Side-chain changes in an antibody Fv modelled against a KfrA domain protein

The target is a bacterial KfrA N-terminal DNA-binding domain-containing protein, represented by this sequence: MACAALSRLDVKRARDSLVTQGQHPSIDELCIALGNVGSKTTIHRYLKELEEEEGAALARTGSLSDTIQDLSSAGGALG

The starting antibody Fv has these variable domains: VH: EVQLVQSGAEVKKPGESLKISCKGSGYTFTNRDIGWVRQMPGKGLEWMGDIDPGNSDTYYSEKFKVQVTISADKSISTAYLQWSSLKASDTAMYYCARETSFEPNGLAYWGQGTLVTVSS VL: DIVMTQTPLSLSVTPGQPASISCRSSQSLFDSNIGNLLHWYLQKPGQSPQLLIYEASNRLEGVPDRFSGSGSGTDFTLKISRVEAEDVGVYYCMQTHDILYTFGQGTKVEIK

Predicted structure:
Amino acid sequence: MACAALSRLDVKRARDSLVTQGQHPSIDELCIALGNVGSKTTIHRYLKELEEEEGAALARTGSLSDTIQDLSSAGGALG
Amino acid sequence: EVQLVQSGAEVKKPGESLKISCKGSGYTFTNRDIGWVRQMPGKGLEWMGDIDPGNSDTYYSEKFKVQVTISADKSISTAYLQWSSLKASDTAMYYCARETSFEPNGLAYWGQGTLVTVSS
Amino acid sequence: DIVMTQTPLSLSVTPGQPASISCRSSQSLFDSNIGNLLHWYLQKPGQSPQLLIYEASNRLEGVPDRFSGSGSGTDFTLKISRVEAEDVGVYYCMQTHDILYTFGQGTKVEIK
Repeated sequence: MACAALSRLDVKRARDSLVTQGQHPSIDELCIALGNVGSKTTIHRYLKELEEEEGAALARTGSLSDTIQDLSSAGGALG
Repeated sequence: EVQLVQSGAEVKKPGESLKISCKGSGYTFTNRDIGWVRQMPGKGLEWMGDIDPGNSDTYYSEKFKVQVTISADKSISTAYLQWSSLKASDTAMYYCARETSFEPNGLAYWGQGTLVTVSS
Repeated sequence: DIVMTQTPLSLSVTPGQPASISCRSSQSLFDSNIGNLLHWYLQKPGQSPQLLIYEASNRLEGVPDRFSGSGSGTDFTLKISRVEAEDVGVYYCMQTHDILYTFGQGTKVEIK
């Protein structure tokens, strides 16, 4: 059976699963959760890319939230 | 024994194409990234980019991303660095390097280098 | 890109004396999953670079214990407690915190 290439979705699912369980998603824990497939470099880069995407999504959401709050008196800072 | 063996020195003219190679042995080739590092004569090290041979993902320094192509042929455990049109400023030593088995991006295994000379 | 600045760029050391090299980054190199993603290399004359220290302070197997790395965040130091003739060459720091990696300019170490 050919080994499947590690994907960004695989890394995201493993990270989210560890976080849901209350665990810190260290590179070692992620590597184990992924069945020791792929390089630690790939896991690290995929995490960085996911963090950028999620940060951008939060910024976009916060920007929409800030726009809505400009129409109201409530403050809503996004950290 | 992990080894990275690079192709031999090249003497080229401006405008010619070139593809140099880095053959990895002593480990599972698709489990570790291979990076390329340039060193111009008398200058420091510059990271050019790397490839994950397992999924073909490549990452390039902004400086190099339109100047070179990084690729790999996993069937022969070989990574490549190639130019479609060489310039005199491409004259340099080029190293391939592989990360350690236990730490990301600590490039512990280095090829012997490929000297590329581009002159009219 | 993260800019890596080494100081000094050149260092002449009397044999047996200590040497210290600084590397500063334009952004923090601390990663919550791994640690400080800063690595030190030595390139001896005519040779390929060799890894000495990974993740700021971990010596690679086979590297003499006179080499030590320290620092965190943006400020890192490589120390050689007693410089020997075989330590001559150019030392580089490299960050792998960002998706795109960068080296410092290098510090040339010579024996005087």

The site combines helical target residues, chiefly Lys40 to Glu49, with loops around Leu6, His24 and Ser39. Target Arg45 forms salt bridges with heavy-chain (HC) Asp33 and Asp50, and lies against HC Tyr59 and light-chain (LC) Ile99 and Tyr101. Binder residues carry a chain label throughout, and numbering is sequential along each chain rather than following an antibody scheme. All structures and effects on binding come from a predictive model, so they are plausible estimates and not measurements.

The first step, LC Y101A, leaves predicted affinity about the same. The tyrosine in CDR-L3 rests against target Arg45, whereas alanine finds no lasting partner. Elsewhere, LC Asn33 gains a hydrogen bond to the backbone of target Pro25, and the backbone of HC Phe102 loses one to target Lys40. The ring appears dispensable, but only improvements are carried forward, so the start remains the best design so far.

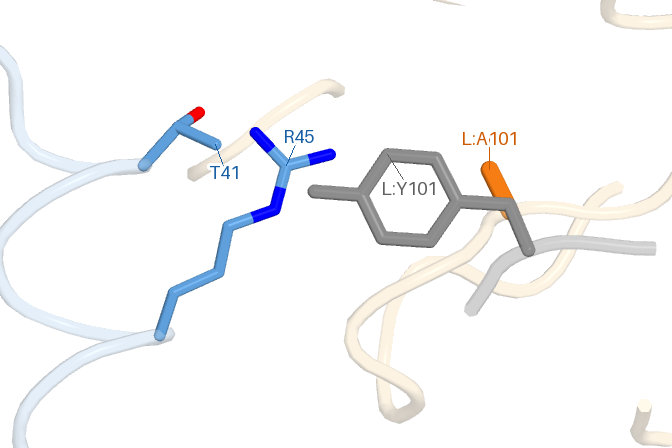
LC Y101A beside target Thr41 and Arg45, with the old side chain in gray, the new one in orange and target residues in blue. Dashes in these pictures mark polar contacts in a single prediction; the text goes by what most predictions agree on, which may be fewer bonds.

Combining HC N31S with LC S32L makes little difference to predicted binding. HC position 31 gives up its faint contact with target Gly38 and Ser39. LC position 32 loses a backbone hydrogen bond to target His24, and the leucine only grazes target Leu78 and Gly79. Neither original contact seems essential.

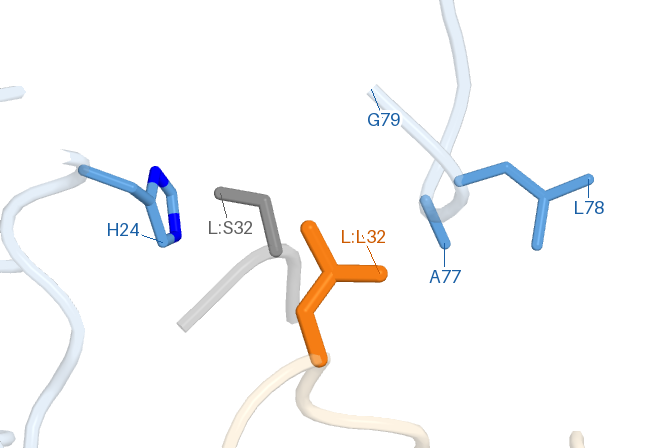
LC S32L with target His24, Ala77, Leu78 and Gly79.

The calculation is indifferent to HC G54Y. The glycine in CDR-H2 just reaches target Ala5, while the tyrosine lies against target Glu51 in a different binding pose. The added bulk thus accompanies a rearranged interface with no evident advantage.

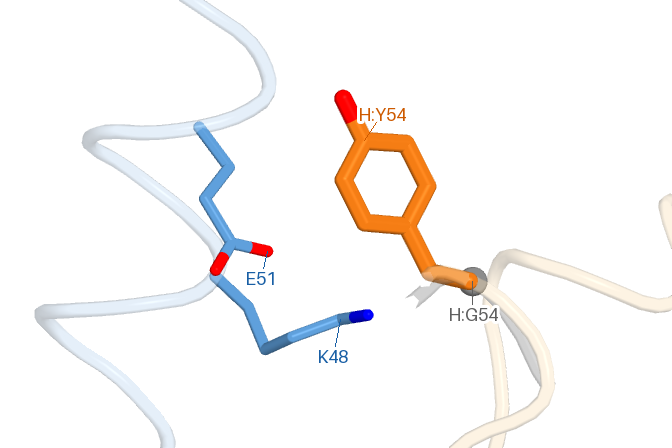
HC G54Y with target Lys48 and Glu51, the old binder superimposed on the new pose.

HC D57E/P104G/N105R is predicted to destabilize the complex. Beforehand, HC Asp57 packs against and hydrogen-bonds to target Tyr46, HC Pro104 rests on target Lys40, and HC Asn105 brushes target Thr41. The variant cannot be placed reliably. Glycine may loosen CDR-H3, and arginine may suit this basic surface poorly, but their effects cannot be separated.

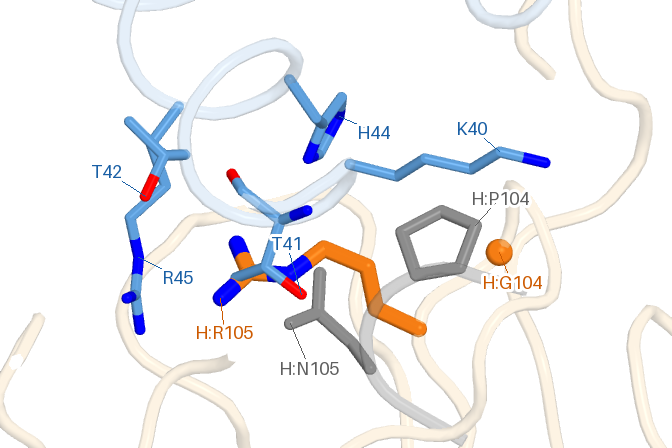
HC P104G/N105R, overlaid on the earlier pose, with target Lys40, Thr41, Thr42, His44 and Arg45.

With HC N31R/D57E, predicted affinity holds level. Neither new side chain keeps a steady contact, so the light touch on target Gly38 and Ser39 disappears, as do the hydrogen bond and packing at target Tyr46. This suggests that HC D57E alone does not account for the preceding loss.

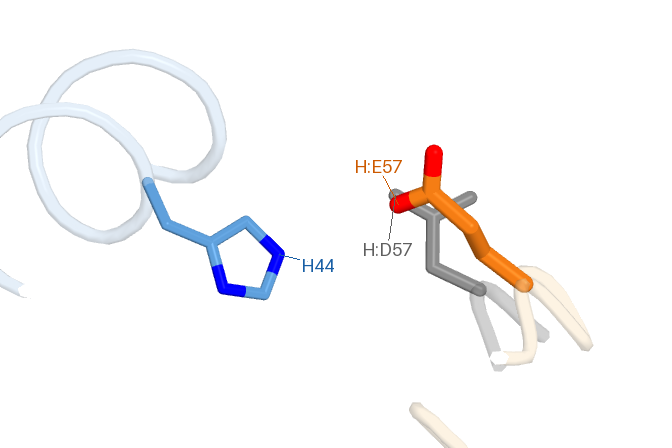
HC D57E with target His44, the old binder superimposed on the new pose.

Predicted binding is weaker when HC Y59E accompanies LC N33S/I34V. HC Tyr59 originally packs against target Arg45 and Glu49 and hydrogen-bonds to the latter. LC Ile34 covers target Ile27 and His44, while LC Asn33 skims the region around target Pro25. The new arrangement is uncertain, but replacing a ring with a carboxylate beside target Glu49 could both remove packing and introduce repulsion.

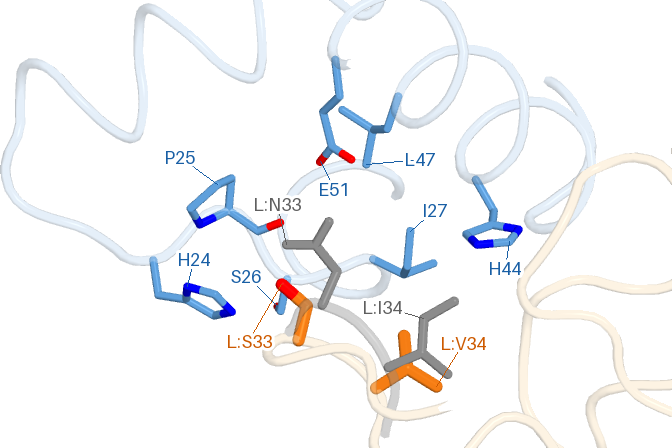
LC N33S/I34V, overlaid on the earlier pose, with target His24 to Ile27, His44, Leu47 and Glu51.

LC H97Y is neither favored nor disfavored by the calculation. The histidine has marginal contact with target His44 and Lys48, whereas tyrosine packs against that lysine and hydrogen-bonds to it. The contacts do not explain why this brings no benefit.

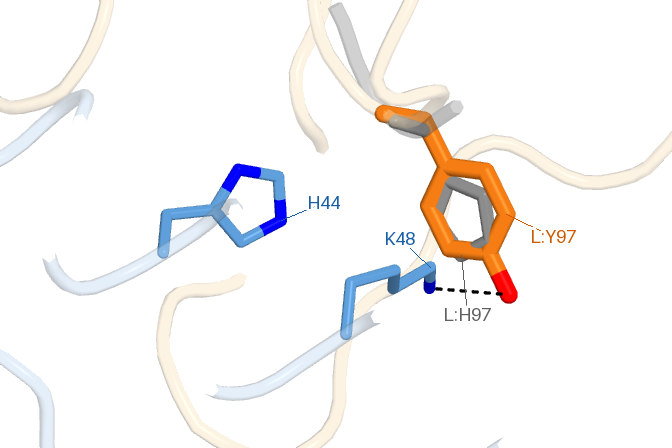
LC H97Y with target His44 and Lys48.

For HC D50K/Y59D/F102Y, predicted affinity falls. The changes remove the carboxylate that pairs with target Arg45 and the ring that spans target Arg45 and Glu49, and add a hydroxyl to HC Phe102, whose backbone bonds to target Lys40. No dependable pose emerges. A likely difficulty is that the original pose would bring like charges together at both HC positions 50 and 59.

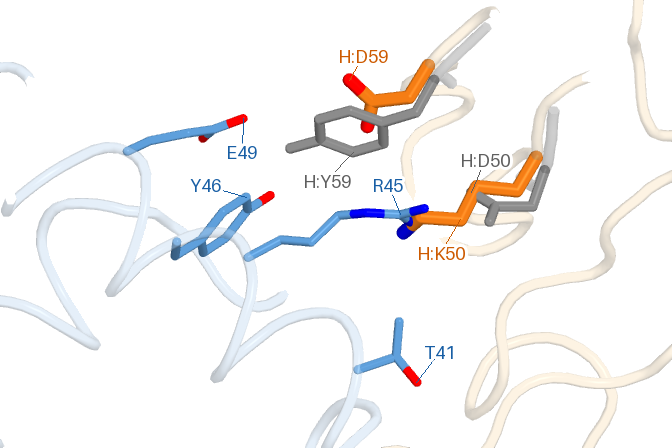
HC D50K/Y59D, overlaid on the earlier pose, with target Thr41, Arg45, Tyr46 and Glu49.

LC I34D has no appreciable effect on predicted binding. Isoleucine packs against target Ile27 and His44; aspartate instead forms a hydrogen bond to target Thr42 and a salt bridge to target Arg45. Because the pose differs, this does not show that the original patch accepts a charge.

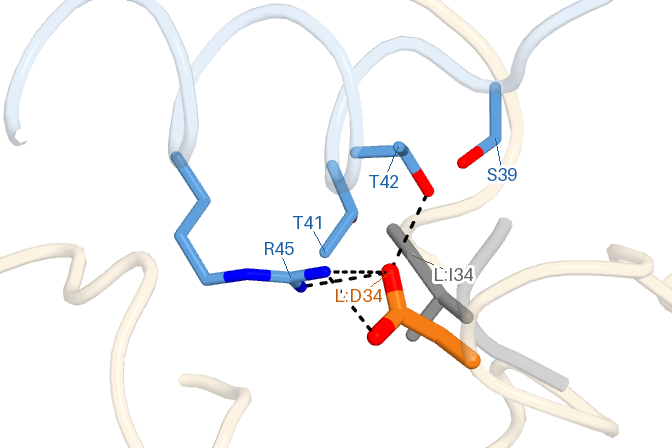
LC I34D with target Ser39, Thr41, Thr42 and Arg45, the old binder superimposed on the new pose.

After HC N105D, predicted affinity is essentially unchanged. A glancing contact with target Thr41 gives way to packing and a salt bridge with target Arg45 as the pose shifts. The cost of stripping water from another carboxylate may offset the attraction.

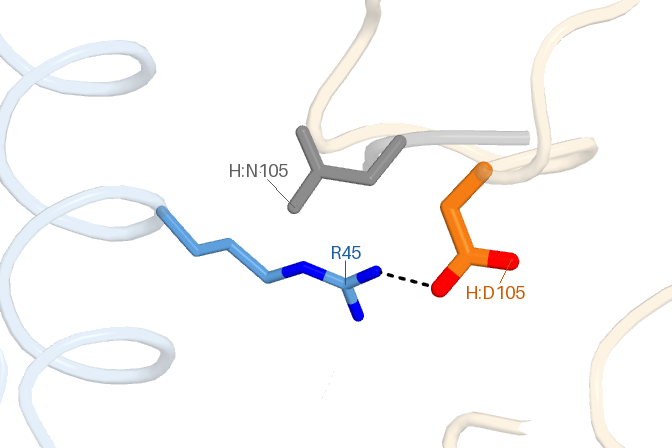
HC N105D with target Arg45, the old binder superimposed on the new pose.

HC N31H/D52S is neutral in the calculation. Histidine reaches beyond the asparagine's slight contacts to hydrogen-bond with the backbone of target Asn36 and lie against target Val37. Serine preserves the aspartate's hydrogen bond to target Thr42, so that bond apparently needs no charge.

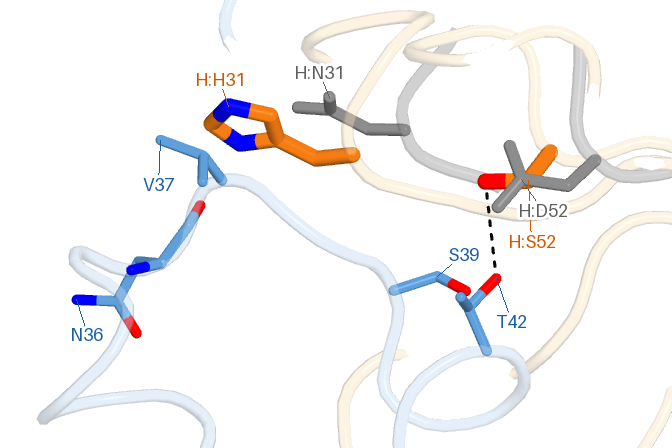
HC N31H/D52S with target Asn36, Val37, Ser39 and Thr42.

Predicted binding stays much the same with LC S32G. The backbone hydrogen bond to target His24 fades to a light touch. As with leucine at this position, the bond appears expendable.

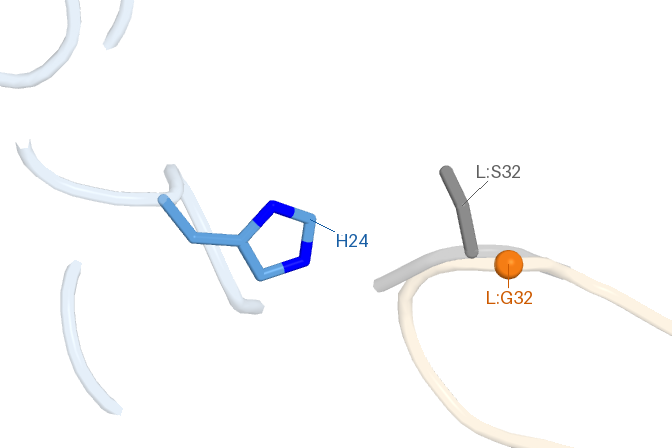
LC S32G with target His24.

HC Y59H/N105S is disfavored by the calculation. It alters the tyrosine lying across target Arg45 and Glu49 and the asparagine near target Thr41, and leaves the binding geometry unresolved. Histidine may be too short to reproduce the tyrosine's packing and hydrogen bond together, although the serine could also contribute.

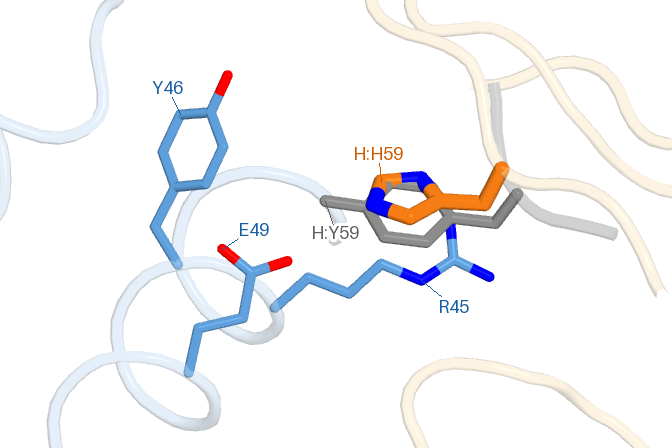
HC Y59H with target Arg45, Tyr46 and Glu49.

LC T96Y leaves the predicted stability of the complex about where it was. A marginal contact with target His44 becomes a hydrogen bond, and LC Asn33 gains its bond to the backbone of target Pro25. LC Tyr96 bonds through its own backbone, so the ring seems to add little directly.

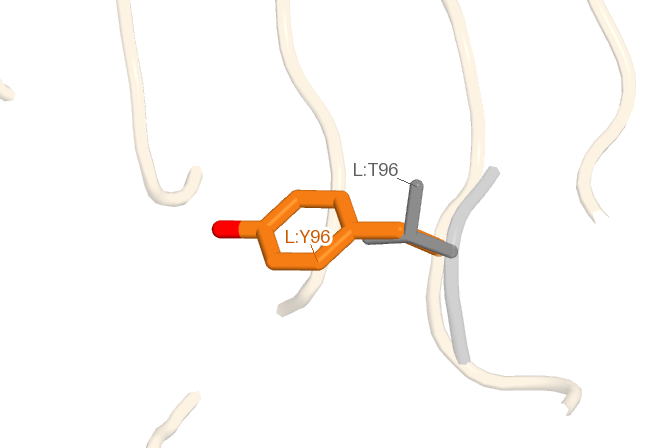
LC T96Y, with no target residue near enough to draw.

Together, HC E99D/P104I and LC I99L weaken predicted binding. Originally, HC Glu99 hydrogen-bonds to target Thr41, HC Pro104 meets target Lys40, and LC Ile99 lies against target Arg45 and Lys48 while bonding to the arginine through its backbone. The variant has no trustworthy placement. Shorter reach, altered branching or loss of proline's rigidity could each be responsible.

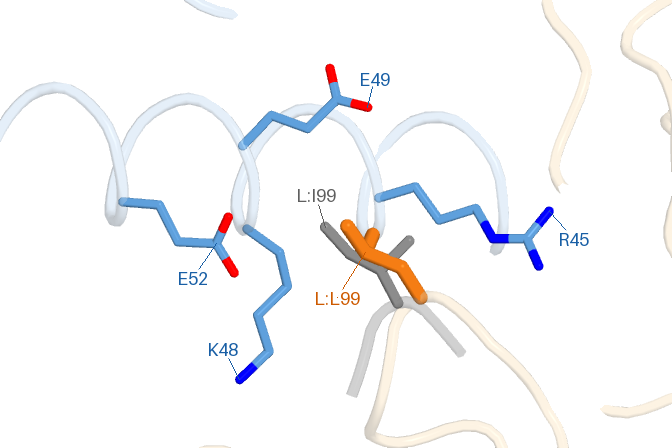
LC I99L with target Arg45, Lys48, Glu49 and Glu52.

LC Y101L is predicted to stabilize the complex and replaces the start as the best design so far. Leucine only brushes target Arg45, where tyrosine packed against it. LC Asn33 gains the bond to the backbone of target Pro25, while HC Asn55 loses one to the backbone of target Leu6. Alanine gains the same bond without benefit, so the contacts leave the improvement unexplained; a medium-sized aliphatic side chain may simply fit better.

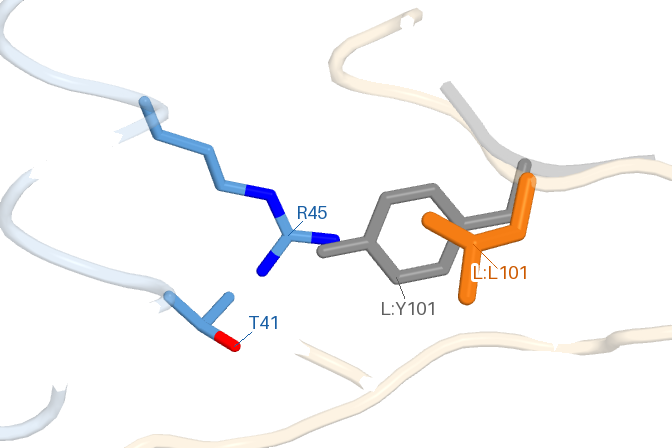
LC Y101L with target Thr41 and Arg45.

On this background, HC R32G/P53T/S101V makes predicted binding much stronger, and all three changes are kept. HC Ser101 scarcely reaches target Lys40, but valine nestles against target Cys31 and Asn36 to Ser39, with a backbone-to-backbone hydrogen bond to target Gly38. HC Gly32 lightly touches target Gly38 and Ser39, where arginine had no stable contact, and HC position 53 has no steady partner before or after.

Nearby, HC Asn31 now packs against target Val37 and bonds to the backbones of target Asn36 and Gly38. In exchange, HC Asp33 loses its packing on target Thr41 and salt bridge to target Arg45, and HC Asp52 its bond to target Thr42. Valine plausibly supplies a compact nonpolar surface while removal of the arginine lets the target loop approach, but no single change can be credited.

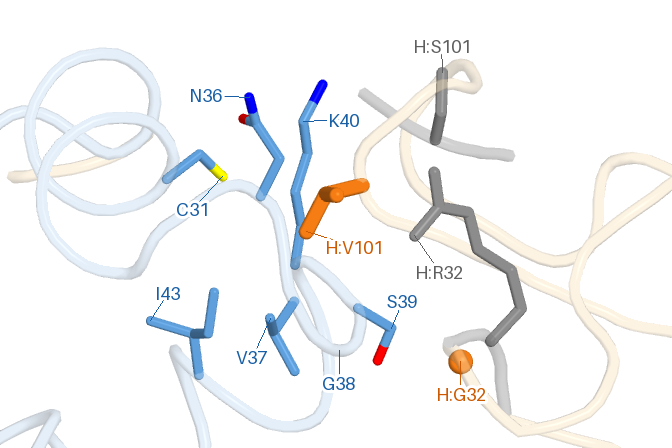
HC R32G/S101V with target Cys31, Asn36 to Lys40 and Ile43, the old binder superimposed on the new pose.

When HC F102Y/E103T is added, predicted affinity rises, and both changes are retained. The ring at HC position 102, by now against target Asn36, stays there, and HC position 103 remains at the fringe of target Lys40. These unchanged contacts do not reveal the source of the gain.

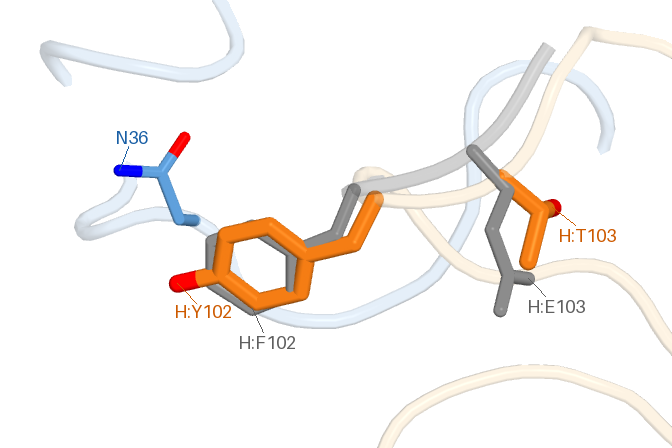
HC F102Y/E103T with target Asn36.

The best design overall combines HC R32G/P53T/S101V/F102Y/E103T with LC Y101L. Its interface is modelled with confidence, and its predicted binding is far stronger than that of the start.

Its sequence is: VH: EVQLVQSGAEVKKPGESLKISCKGSGYTFTNGDIGWVRQMPGKGLEWMGDIDTGNSDTYYSEKFKVQVTISADKSISTAYLQWSSLKASDTAMYYCARETVYTPNGLAYWGQGTLVTVSS VL: DIVMTQTPLSLSVTPGQPASISCRSSQSLFDSNIGNLLHWYLQKPGQSPQLLIYEASNRLEGVPDRFSGSGSGTDFTLKISRVEAEDVGVYYCMQTHDILLTFGQGTKVEIK

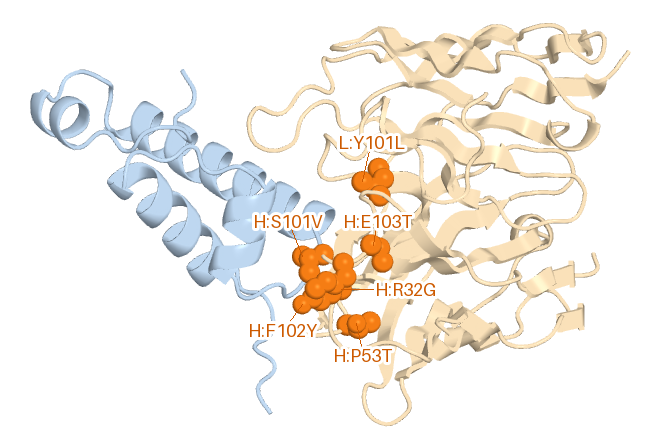
The final complex, with the target in pale blue, the binder in pale orange and side chains that differ from the start as orange spheres.

The predictions favor a binder that engages both the target helix around Arg45 and the preceding Asn36 to Ser39 loop. At the loop, they favor a compact hydrophobic HC Val101 in combination with HC Gly32 and Thr53, with HC Asn31 bonding to the target backbone and aromatic HC Tyr102 paired with HC Thr103. At the helix, the preferred design keeps acidic HC Asp50 against target Arg45, HC Tyr59 across target Arg45 and Glu49, and HC Glu99 bonded to target Thr41. Aliphatic LC Ile34, Leu37 and Ile99 cover target His44 and Arg45, and leucine is preferred to tyrosine or alanine at LC position 101.

The calculation disfavors combinations that replace HC Tyr59 or HC Pro104, or reverse the charge of HC Asp50, although none of these changes is tested alone. Extra contacts at LC positions 96 and 97 or HC position 105 bring no predicted gain, whereas the largest gain accompanies close packing and backbone hydrogen bonding along the target loop.